The target is a DUF4304 domain-containing protein from Actinomycetes, possibly just one domain of it.

Target sequence: MTRRAPWRAPAWFARPAPRILFLRRLADCGIQIREVRVPFRRYRGGFAFAIRLDVADLPVQTITIVFSLACPESPHVYTDGPSDSPHRYSDGALCMWYPADPGERRWNRSDGAPALLGHIVAHLLREEWWRRTGEWPGCEVIHA

Starting minibinder sequence: MDLILIDTNSEVRINGKKYYPLVFFDPDDGKIYVFFSNLKKSPASAKKAAKSKKGGKTFSDLLK

Predicted complex (target, then binder):
Amino acid sequence: MTRRAPWRAPAWFARPAPRILFLRRLADCGIQIREVRVPFRRYRGGFAFAIRLDVADLPVQTITIVFSLACPESPHVYTDGPSDSPHRYSDGALCMWYPADPGERRWNRSDGAPALLGHIVAHLLREEWWRRTGEWPGCEVIHA
Amino acid sequence: MDLILIDTNSEVRINGKKYYPLVFFDPDDGKIYVFFSNLKKSPASAKKAAKSKKGGKTFSDLLK
Repeated sequence: MTRRAPWRAPAWFARPAPRILFLRRLADCGIQIREVRVPFRRYRGGFAFAIRLDVADLPVQTITIVFSLACPESPHVYTDGPSDSPHRYSDGALCMWYPADPGERRWNRSDGAPALLGHIVAHLLREEWWRRTGEWPGCEVIHA
Repeated sequence: MDLILIDTNSEVRINGKKYYPLVFFDPDDGKIYVFFSNLKKSPASAKKAAKSKKGGKTFSDLLK
């Protein structure tokens, strides 16, 4: 039996309707999405889905997005594309924002699934820029 | 078919300049296209740019 703190509200994705509505925002754009198993045991009970991402100027890759019970409002995002990057966590997840960043620089669940995809695409393009030039876009000069 | 606007709320900095990616999905070929605008666009302006694929510089344009 998995023990949960009794005062904790269920994750937003615990019920089917909120999961379906979240994904529908992308499906309405015509983007193919499939719900998948979480990629690691530590995410058991989480909500994960995959997108085949074909962005001009990038290799085609599969993106896996995971909402965990531990971090239900902030997803972990994985790719099977190129792995060389200065802004990934040790397990390979994209490091697209820091928790202390201002809200407008982070993705919030109320922003919706299309906005999340926008963050992912931007991060992958920053990584590709870095692979080709050696410079990270946006790493240095917020005030210049 | 017209390109479908996915998102305009991310920003990137390239060579000290701020760009606002316009992220579009093309349902005809299943690809995502990104144009880097130097101006933040309203959703209406971004949707108009989708029709022409002329919302800004491409990734390849910026590499030059």

Every structure and outcome here is a computed prediction, and no binding was measured.

What does I4L do to the binder's first strand, where Ile4 rests against the target's Cys29? Computed binding goes down. Leu4 still touches Cys29, but the binder's Ile6 no longer does, and its Arg13 loses a backbone hydrogen bond to the target's Gly138. Isoleucine branches close to the backbone and may suit this strand better.

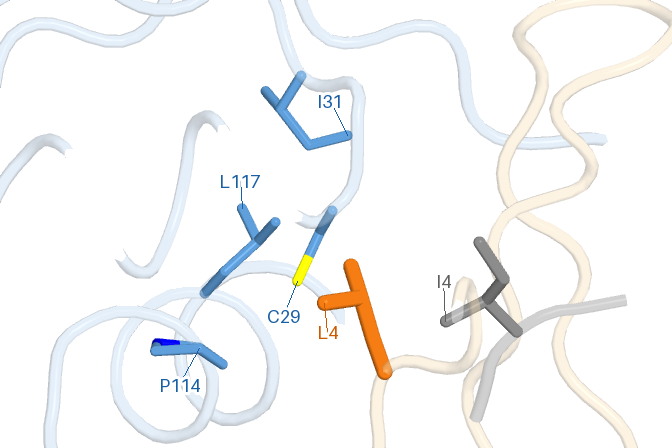
I4L with the target's Cys29, Ile31, Pro114 and Leu117, the old binder laid onto the new pose; old side chains are gray, new ones orange and target residues blue. Dashes in these pictures mark polar contacts in a single prediction; only those that persist from model to model count as bonds in the text.

In the binder's second helix, Phe59 lies against the target's Asp57, Leu125, Glu128, Trp129 and Arg132. How does F59I fare? Predicted affinity falls sharply. Ile59 gains a backbone hydrogen bond to Asp57 but loses Glu128 and Arg132, and the binder's first strand also sheds contacts. The broad ring probably spans a surface that isoleucine cannot cover.

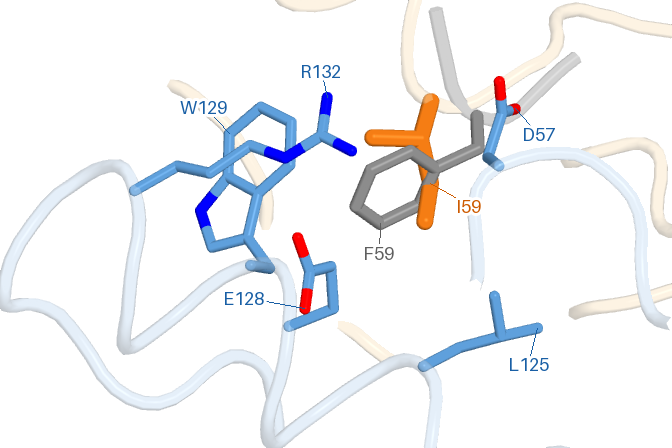
F59I with the target's Asp57, Leu125, Glu128, Trp129 and Arg132.

Val12, on the binder's second strand, touches the target's Arg126. What follows from V12M? The mutant is predicted to bind better and becomes the best design so far. Met12 keeps Arg126 and adds the target's Leu125, suggesting that its longer, flexible side chain reaches nonpolar surface that valine misses.

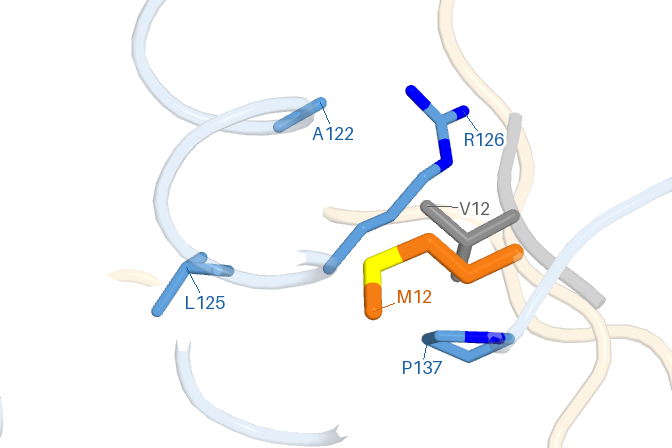
V12M with the target's Ala122, Leu125, Arg126 and Pro137.

Next door, the binder's Arg13 pairs backbone to backbone with the target's Gly138. What is the effect of R13G? Computed binding goes down, so Arg13 stays. The hydrogen bond survives, while the binder's Ile6 and Asp7 lose the target's Pro114 and Gly118, respectively, and its Thr8 picks up Gly118. Glycine's flexibility may loosen the strand and shift its neighbor.

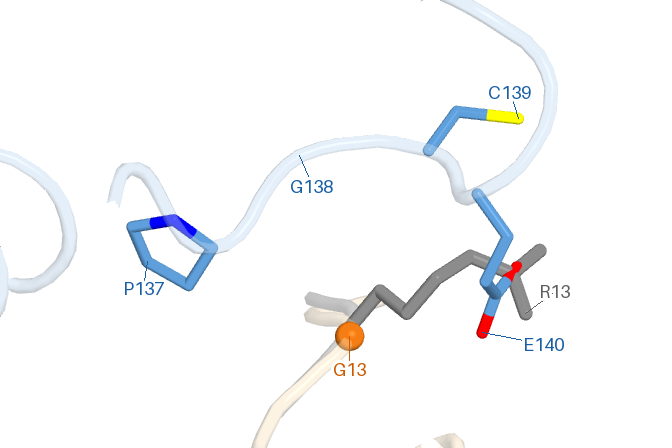
R13G with the target's Pro137, Gly138, Cys139 and Glu140.

On the same strand, Glu11 has a backbone hydrogen bond to the target's Arg126. How does E11Q compare? Predicted affinity rises, and the change is kept. Gln11 holds the same bond, and the binder's Arg13 gains a backbone hydrogen bond with the target's Pro137. The strand may sit more snugly, though the contacts do not show why removing the charge helps.

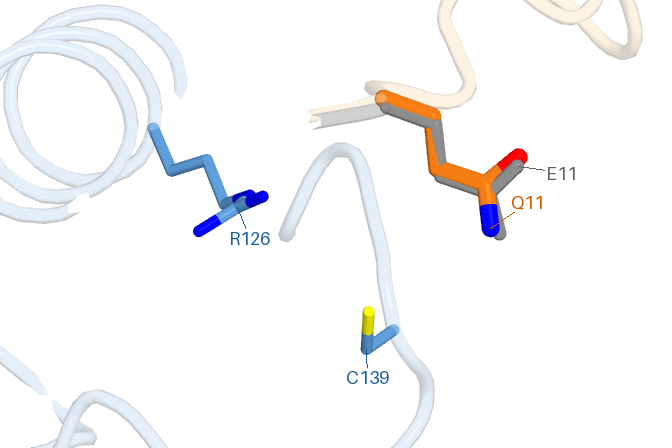
E11Q with the target's Arg126 and Cys139.

The binder's Ser10, on the second strand, only grazes the target's Gly118, His119, Ala122 and Arg126, while its third-strand Pro21 and loop residue Lys53 make no lasting contact. What comes of S10V/P21L/K53G? This mutant is predicted to bind better, and all three changes carry forward. Val10 settles against the target's Gly118, His119 and Ala122, Leu21 also meets Ala122, and Gly53 stays clear. Elsewhere, the binder's Lys31 gains a salt bridge to the target's Asp54, and its Val23 leaves the target's Val121. Small glycine and alanine residues plausibly leave room on the target helix for nonpolar side chains, but no single change can be credited.

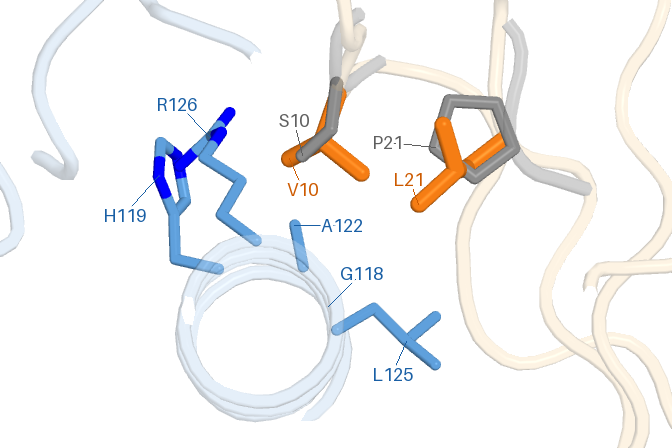
S10V and P21L with the target's Gly118, His119, Ala122, Leu125 and Arg126.

Near the end of the binder's second helix, Leu63 leans on the target's Trp129 and Arg132. What happens with L63S? Computed binding hardly moves, and leucine is retained. Ser63 still touches Trp129 and hydrogen-bonds to Arg132. The binder's Phe59 comes into contact with Arg132, while its Ser60 loses a hydrogen bond to the target's Asp57. These gains and losses may cancel.

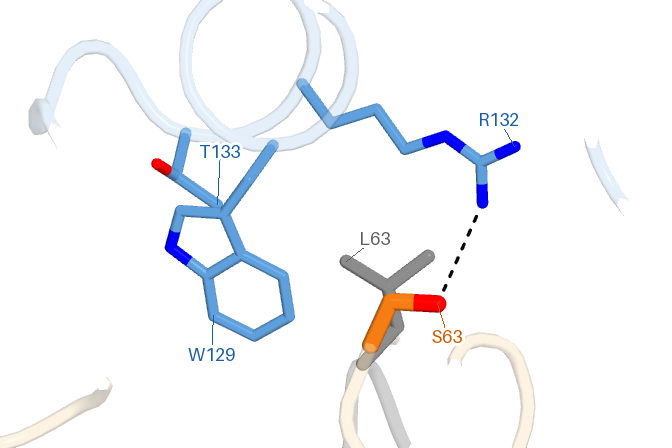
L63S with the target's Trp129, Arg132 and Thr133.

And what of S60Q, in the same helix, where Ser60 hydrogen-bonds to the target's Asp57? Predicted affinity is about the same, so Ser60 remains. Gln60 makes that bond too and lies against Asp57, and the binder's Arg13 touches the target's Gly138. Either polar side chain seems an adequate partner for the aspartate.

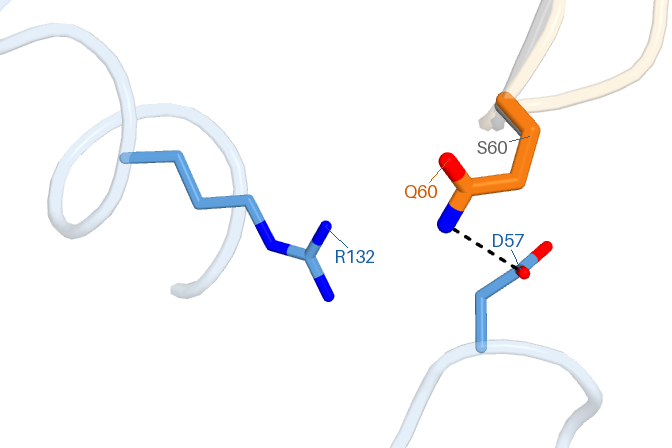
S60Q with the target's Asp57 and Arg132.

Val34, on the binder's fourth strand, contacts the target's Leu125. How does V34L turn out? It is predicted to bind worse and is set aside. Leu34 adds the target's Val55 and Val121, but the binder's Ile32 loses Val121. The larger side chain may crowd its neighbor, so touching more residues need not mean a better fit.

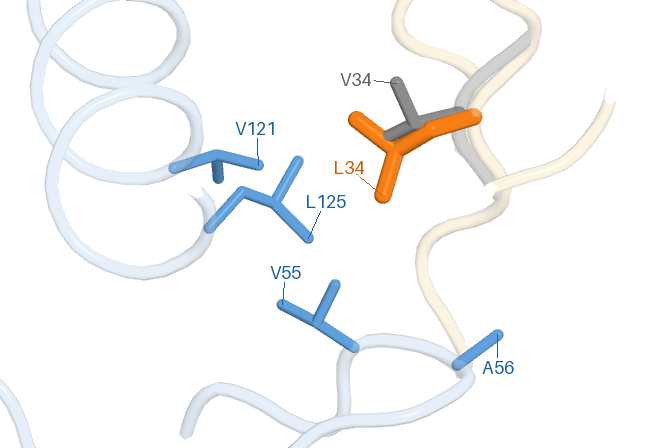
V34L with the target's Val55, Ala56, Val121 and Leu125.

The binder's Ile4 touches the target's Cys29, and its third-strand Phe25 covers Cys29, Gly30 and Ile31. Its fourth-strand Ile32 sits among the target's Leu53, Val55, Leu117 and Val121, with backbone hydrogen bonds to Asp54 and Ala56. What does I4T/F25L/I32E do? Computed binding goes down steeply, and the mutant is dropped. It cannot be placed reliably on the target, so its contacts are unknown. Burying a charged glutamate in a nonpolar pocket is a likely cost, although this mutant cannot separate the three changes.

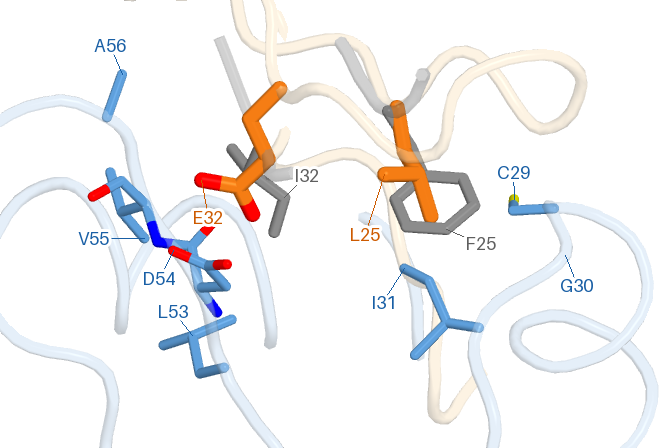
I32E and F25L, the mutant laid onto the earlier design's pose, with the target's Cys29 to Ile31 and Leu53 to Ala56.

In a binder loop, Asn15 just brushes the target's Trp129 and Glu135. What does N15R bring? Predicted affinity holds steady, and the change is not adopted. Arg15 lies against Trp129, as arginine often does with aromatic rings, but a contact from a mobile loop may be worth little.

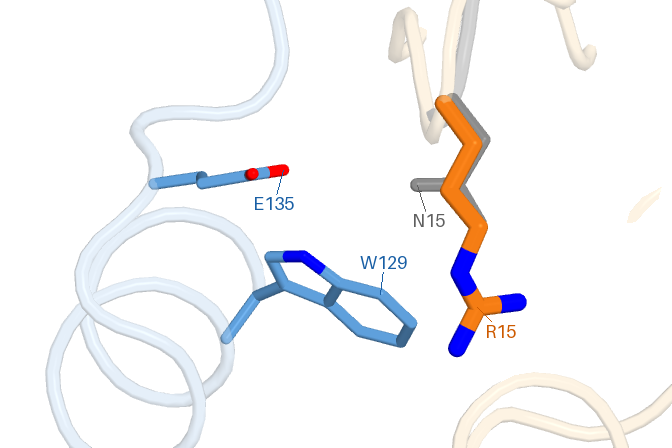
N15R with the target's Trp129 and Glu135.

On the binder's first strand, Ile4 meets the target's Cys29, and Ile6 meets Cys29, Pro114 and Leu117. On its fourth, Lys31 forms a salt bridge with the target's Asp54. How does I4W/I6N/K31R fare? The mutant is predicted to bind far worse. Arg31 keeps the bridge and adds the target's Ala56, but Trp4 finds no stable contact and Asn6 merely skims the target's Gly118. The binder's Leu3 takes over at Cys29, while its Asp7 and Val10 lose the target's Gly118 and Ala122, respectively. Disrupted nonpolar packing along the first strand is the likely cause, though the changes are not tested singly.

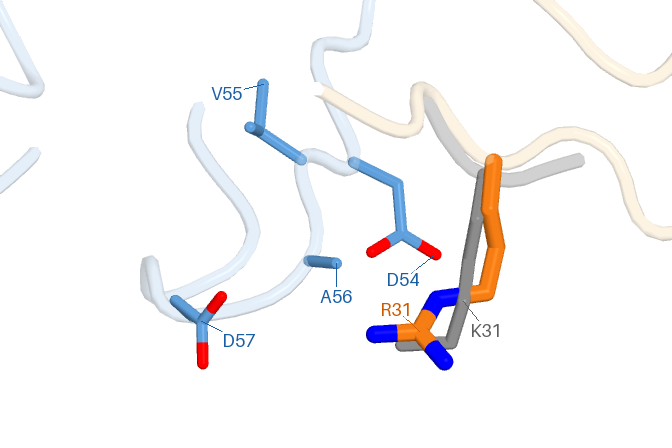
K31R with the target's Asp54, Val55, Ala56 and Asp57.

What is the result of F25P, given that the binder's Phe25 covers the target's Cys29, Gly30 and Ile31? Predicted affinity falls a long way. Pro25 reaches only Cys29. The binder's Ile6 loses Cys29, and its Asp7 loses the target's Ala115 and Gly118. Proline is short and lacks the backbone NH used in strand pairing, so it probably distorts the sheet as well as uncovering the patch.

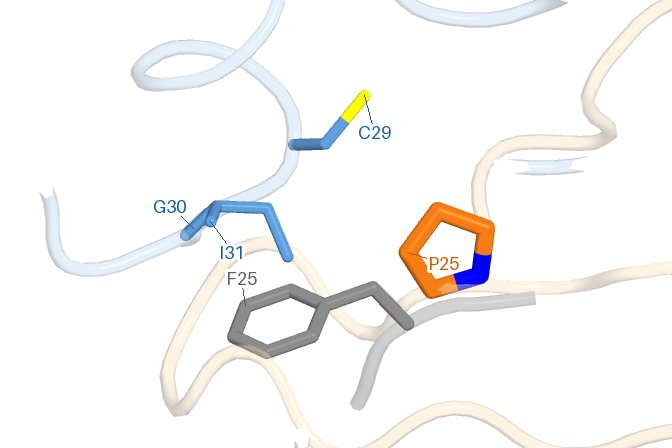
F25P with the target's Cys29, Gly30 and Ile31.

Tyr33, on the binder's fourth strand, rests on the target's Ala56. Where does Y33N lead? Computed binding is essentially unchanged, and tyrosine stays. Asn33 makes only glancing contact with Ala56, and the binder's Lys31 stops packing against the target's Asp54. The ring apparently contributes little here.

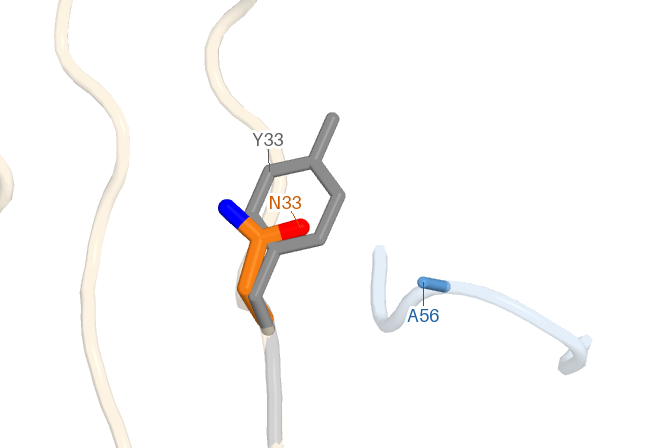
Y33N with the target's Ala56.

In the best design so far, the binder's Arg13 only lightly touches the target's Pro137 and Gly138. What does R13I do? The mutant is predicted to bind about as well and is not carried forward. Ile13 pairs its backbone with Gly138 and lies along the target's Gly138, Cys139 and Glu140. Since isoleucine serves and glycine does less well, a side chain that steadies the strand may matter more than charge.

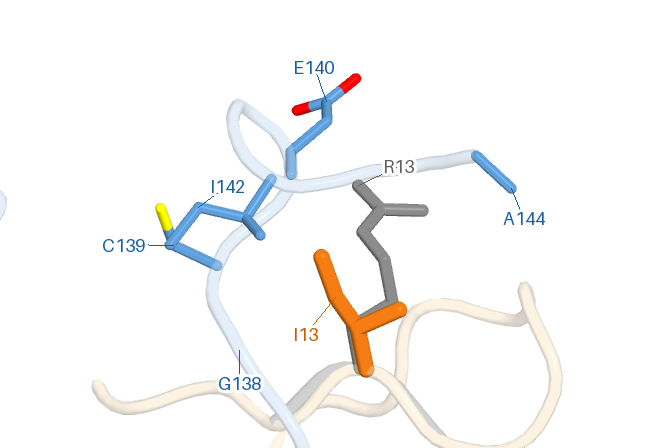
R13I with the target's Gly138, Cys139, Glu140, Ile142 and Ala144.

How does F25L behave alone, replacing the binder's ring over the target's Cys29, Gly30 and Ile31? Predicted affinity stays roughly level, so Phe25 is kept. Leu25 holds Gly30 and Ile31 but not Cys29. The binder's Lys31 gains the target's Ala56, and its Ile32 loses the target's Val121. A sizeable nonpolar side chain seems sufficient, which points to I4T, I32E or the combination as the trouble in I4T/F25L/I32E.

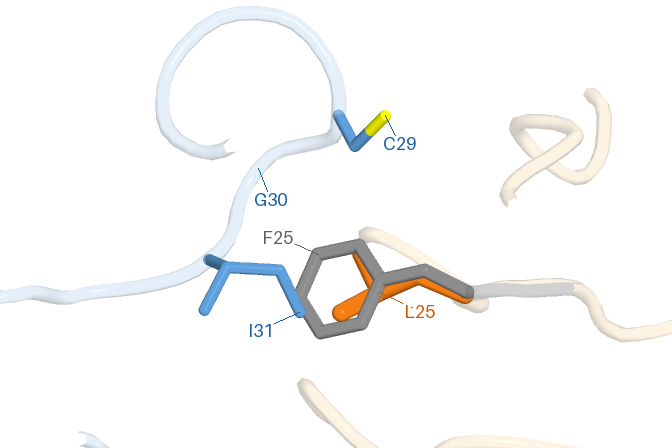
F25L with the target's Cys29, Gly30 and Ile31.

The binder's Ile6 fits against the target's Cys29, Pro114 and Leu117. What follows from I6Y? Computed binding goes down, and isoleucine stays. Tyr6 hydrogen-bonds to the backbone of Cys29 and keeps Leu117, but loses Pro114. The binder's Thr8 replaces its Asp7 against the target's Ala115 and Gly118, its Val23 regains the target's Val121, and the salt bridge to the target's Asp54 disappears. The bulky ring may shift the strand at a cost that the new bond cannot repay.

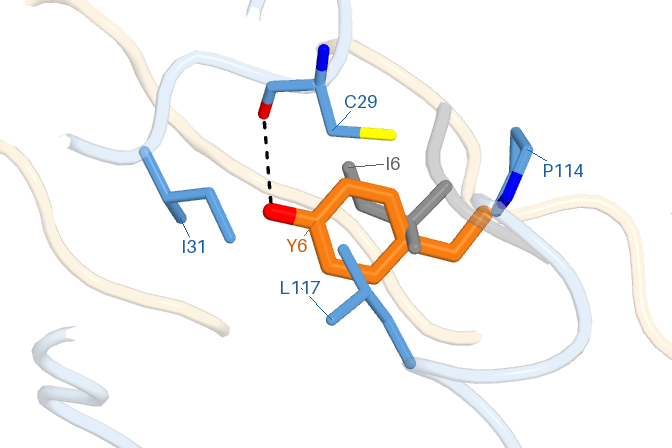
I6Y with the target's Cys29, Ile31, Pro114 and Leu117.

Gly16, in a binder loop, has no persistent contact with the target. What happens with G16A? Predicted affinity is much the same, and glycine is retained. Ala16 also stays clear of the target, so its methyl group presumably has nothing to engage.

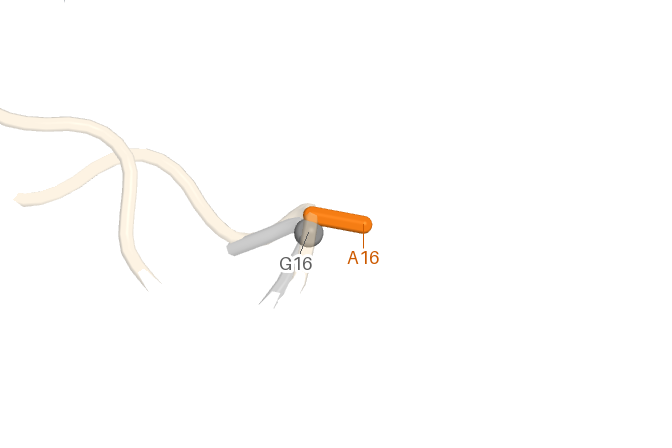
G16A, with no target residue close enough to be drawn.

The best design overall carries S10V/E11Q/V12M/P21L/K53G. It has a confidently modelled interface and is predicted to bind far better than the starting minibinder.

Final sequence: MDLILIDTNVQMRINGKKYYLLVFFDPDDGKIYVFFSNLKKSPASAKKAAKSGKGGKTFSDLLK

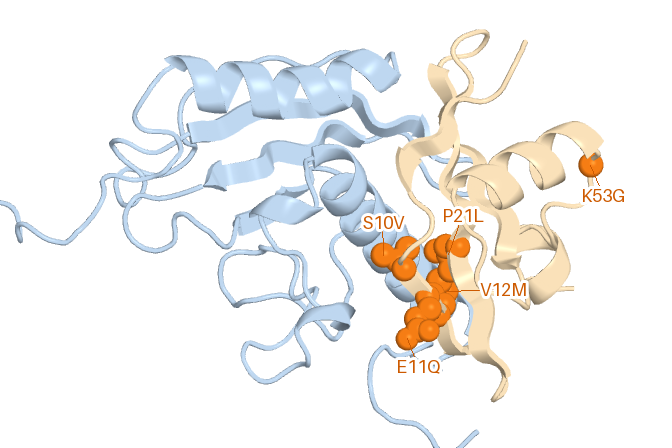
The whole final complex, with the target pale blue, the binder pale orange and side chains that differ from the start as orange spheres.

Against this target, the predictions favor a binder sheet that lays well-fitted nonpolar side chains on the target's helical surface and pairs with its backbone at Asp54 and Ala56. They favor isoleucine at binder positions 4 and 6, by the target's Cys29, and phenylalanine or leucine at 25, over the target's Gly30 and Ile31. The binder's Ile32 fills the target's pocket of Leu53, Val55, Leu117 and Val121, with a compact Val34 beside it.

Along the target helix from Gly118 to Trp129, the predictions favor methionine at binder position 12, neutral glutamine at 11 and the aromatic ring of Phe59. The binder's Val10 and Leu21 cover the target's Ala122, though their support comes only jointly with K53G. Binder positions 15, 16, 33, 60 and 63 tolerate the changes tried.

The predictions argue against glycine at binder position 13, proline at 25, leucine at 4 or 34, tyrosine at 6 and isoleucine at 59. Polar or charged residues at 4, 6 and 32 also look risky, although they appear mostly in combined changes.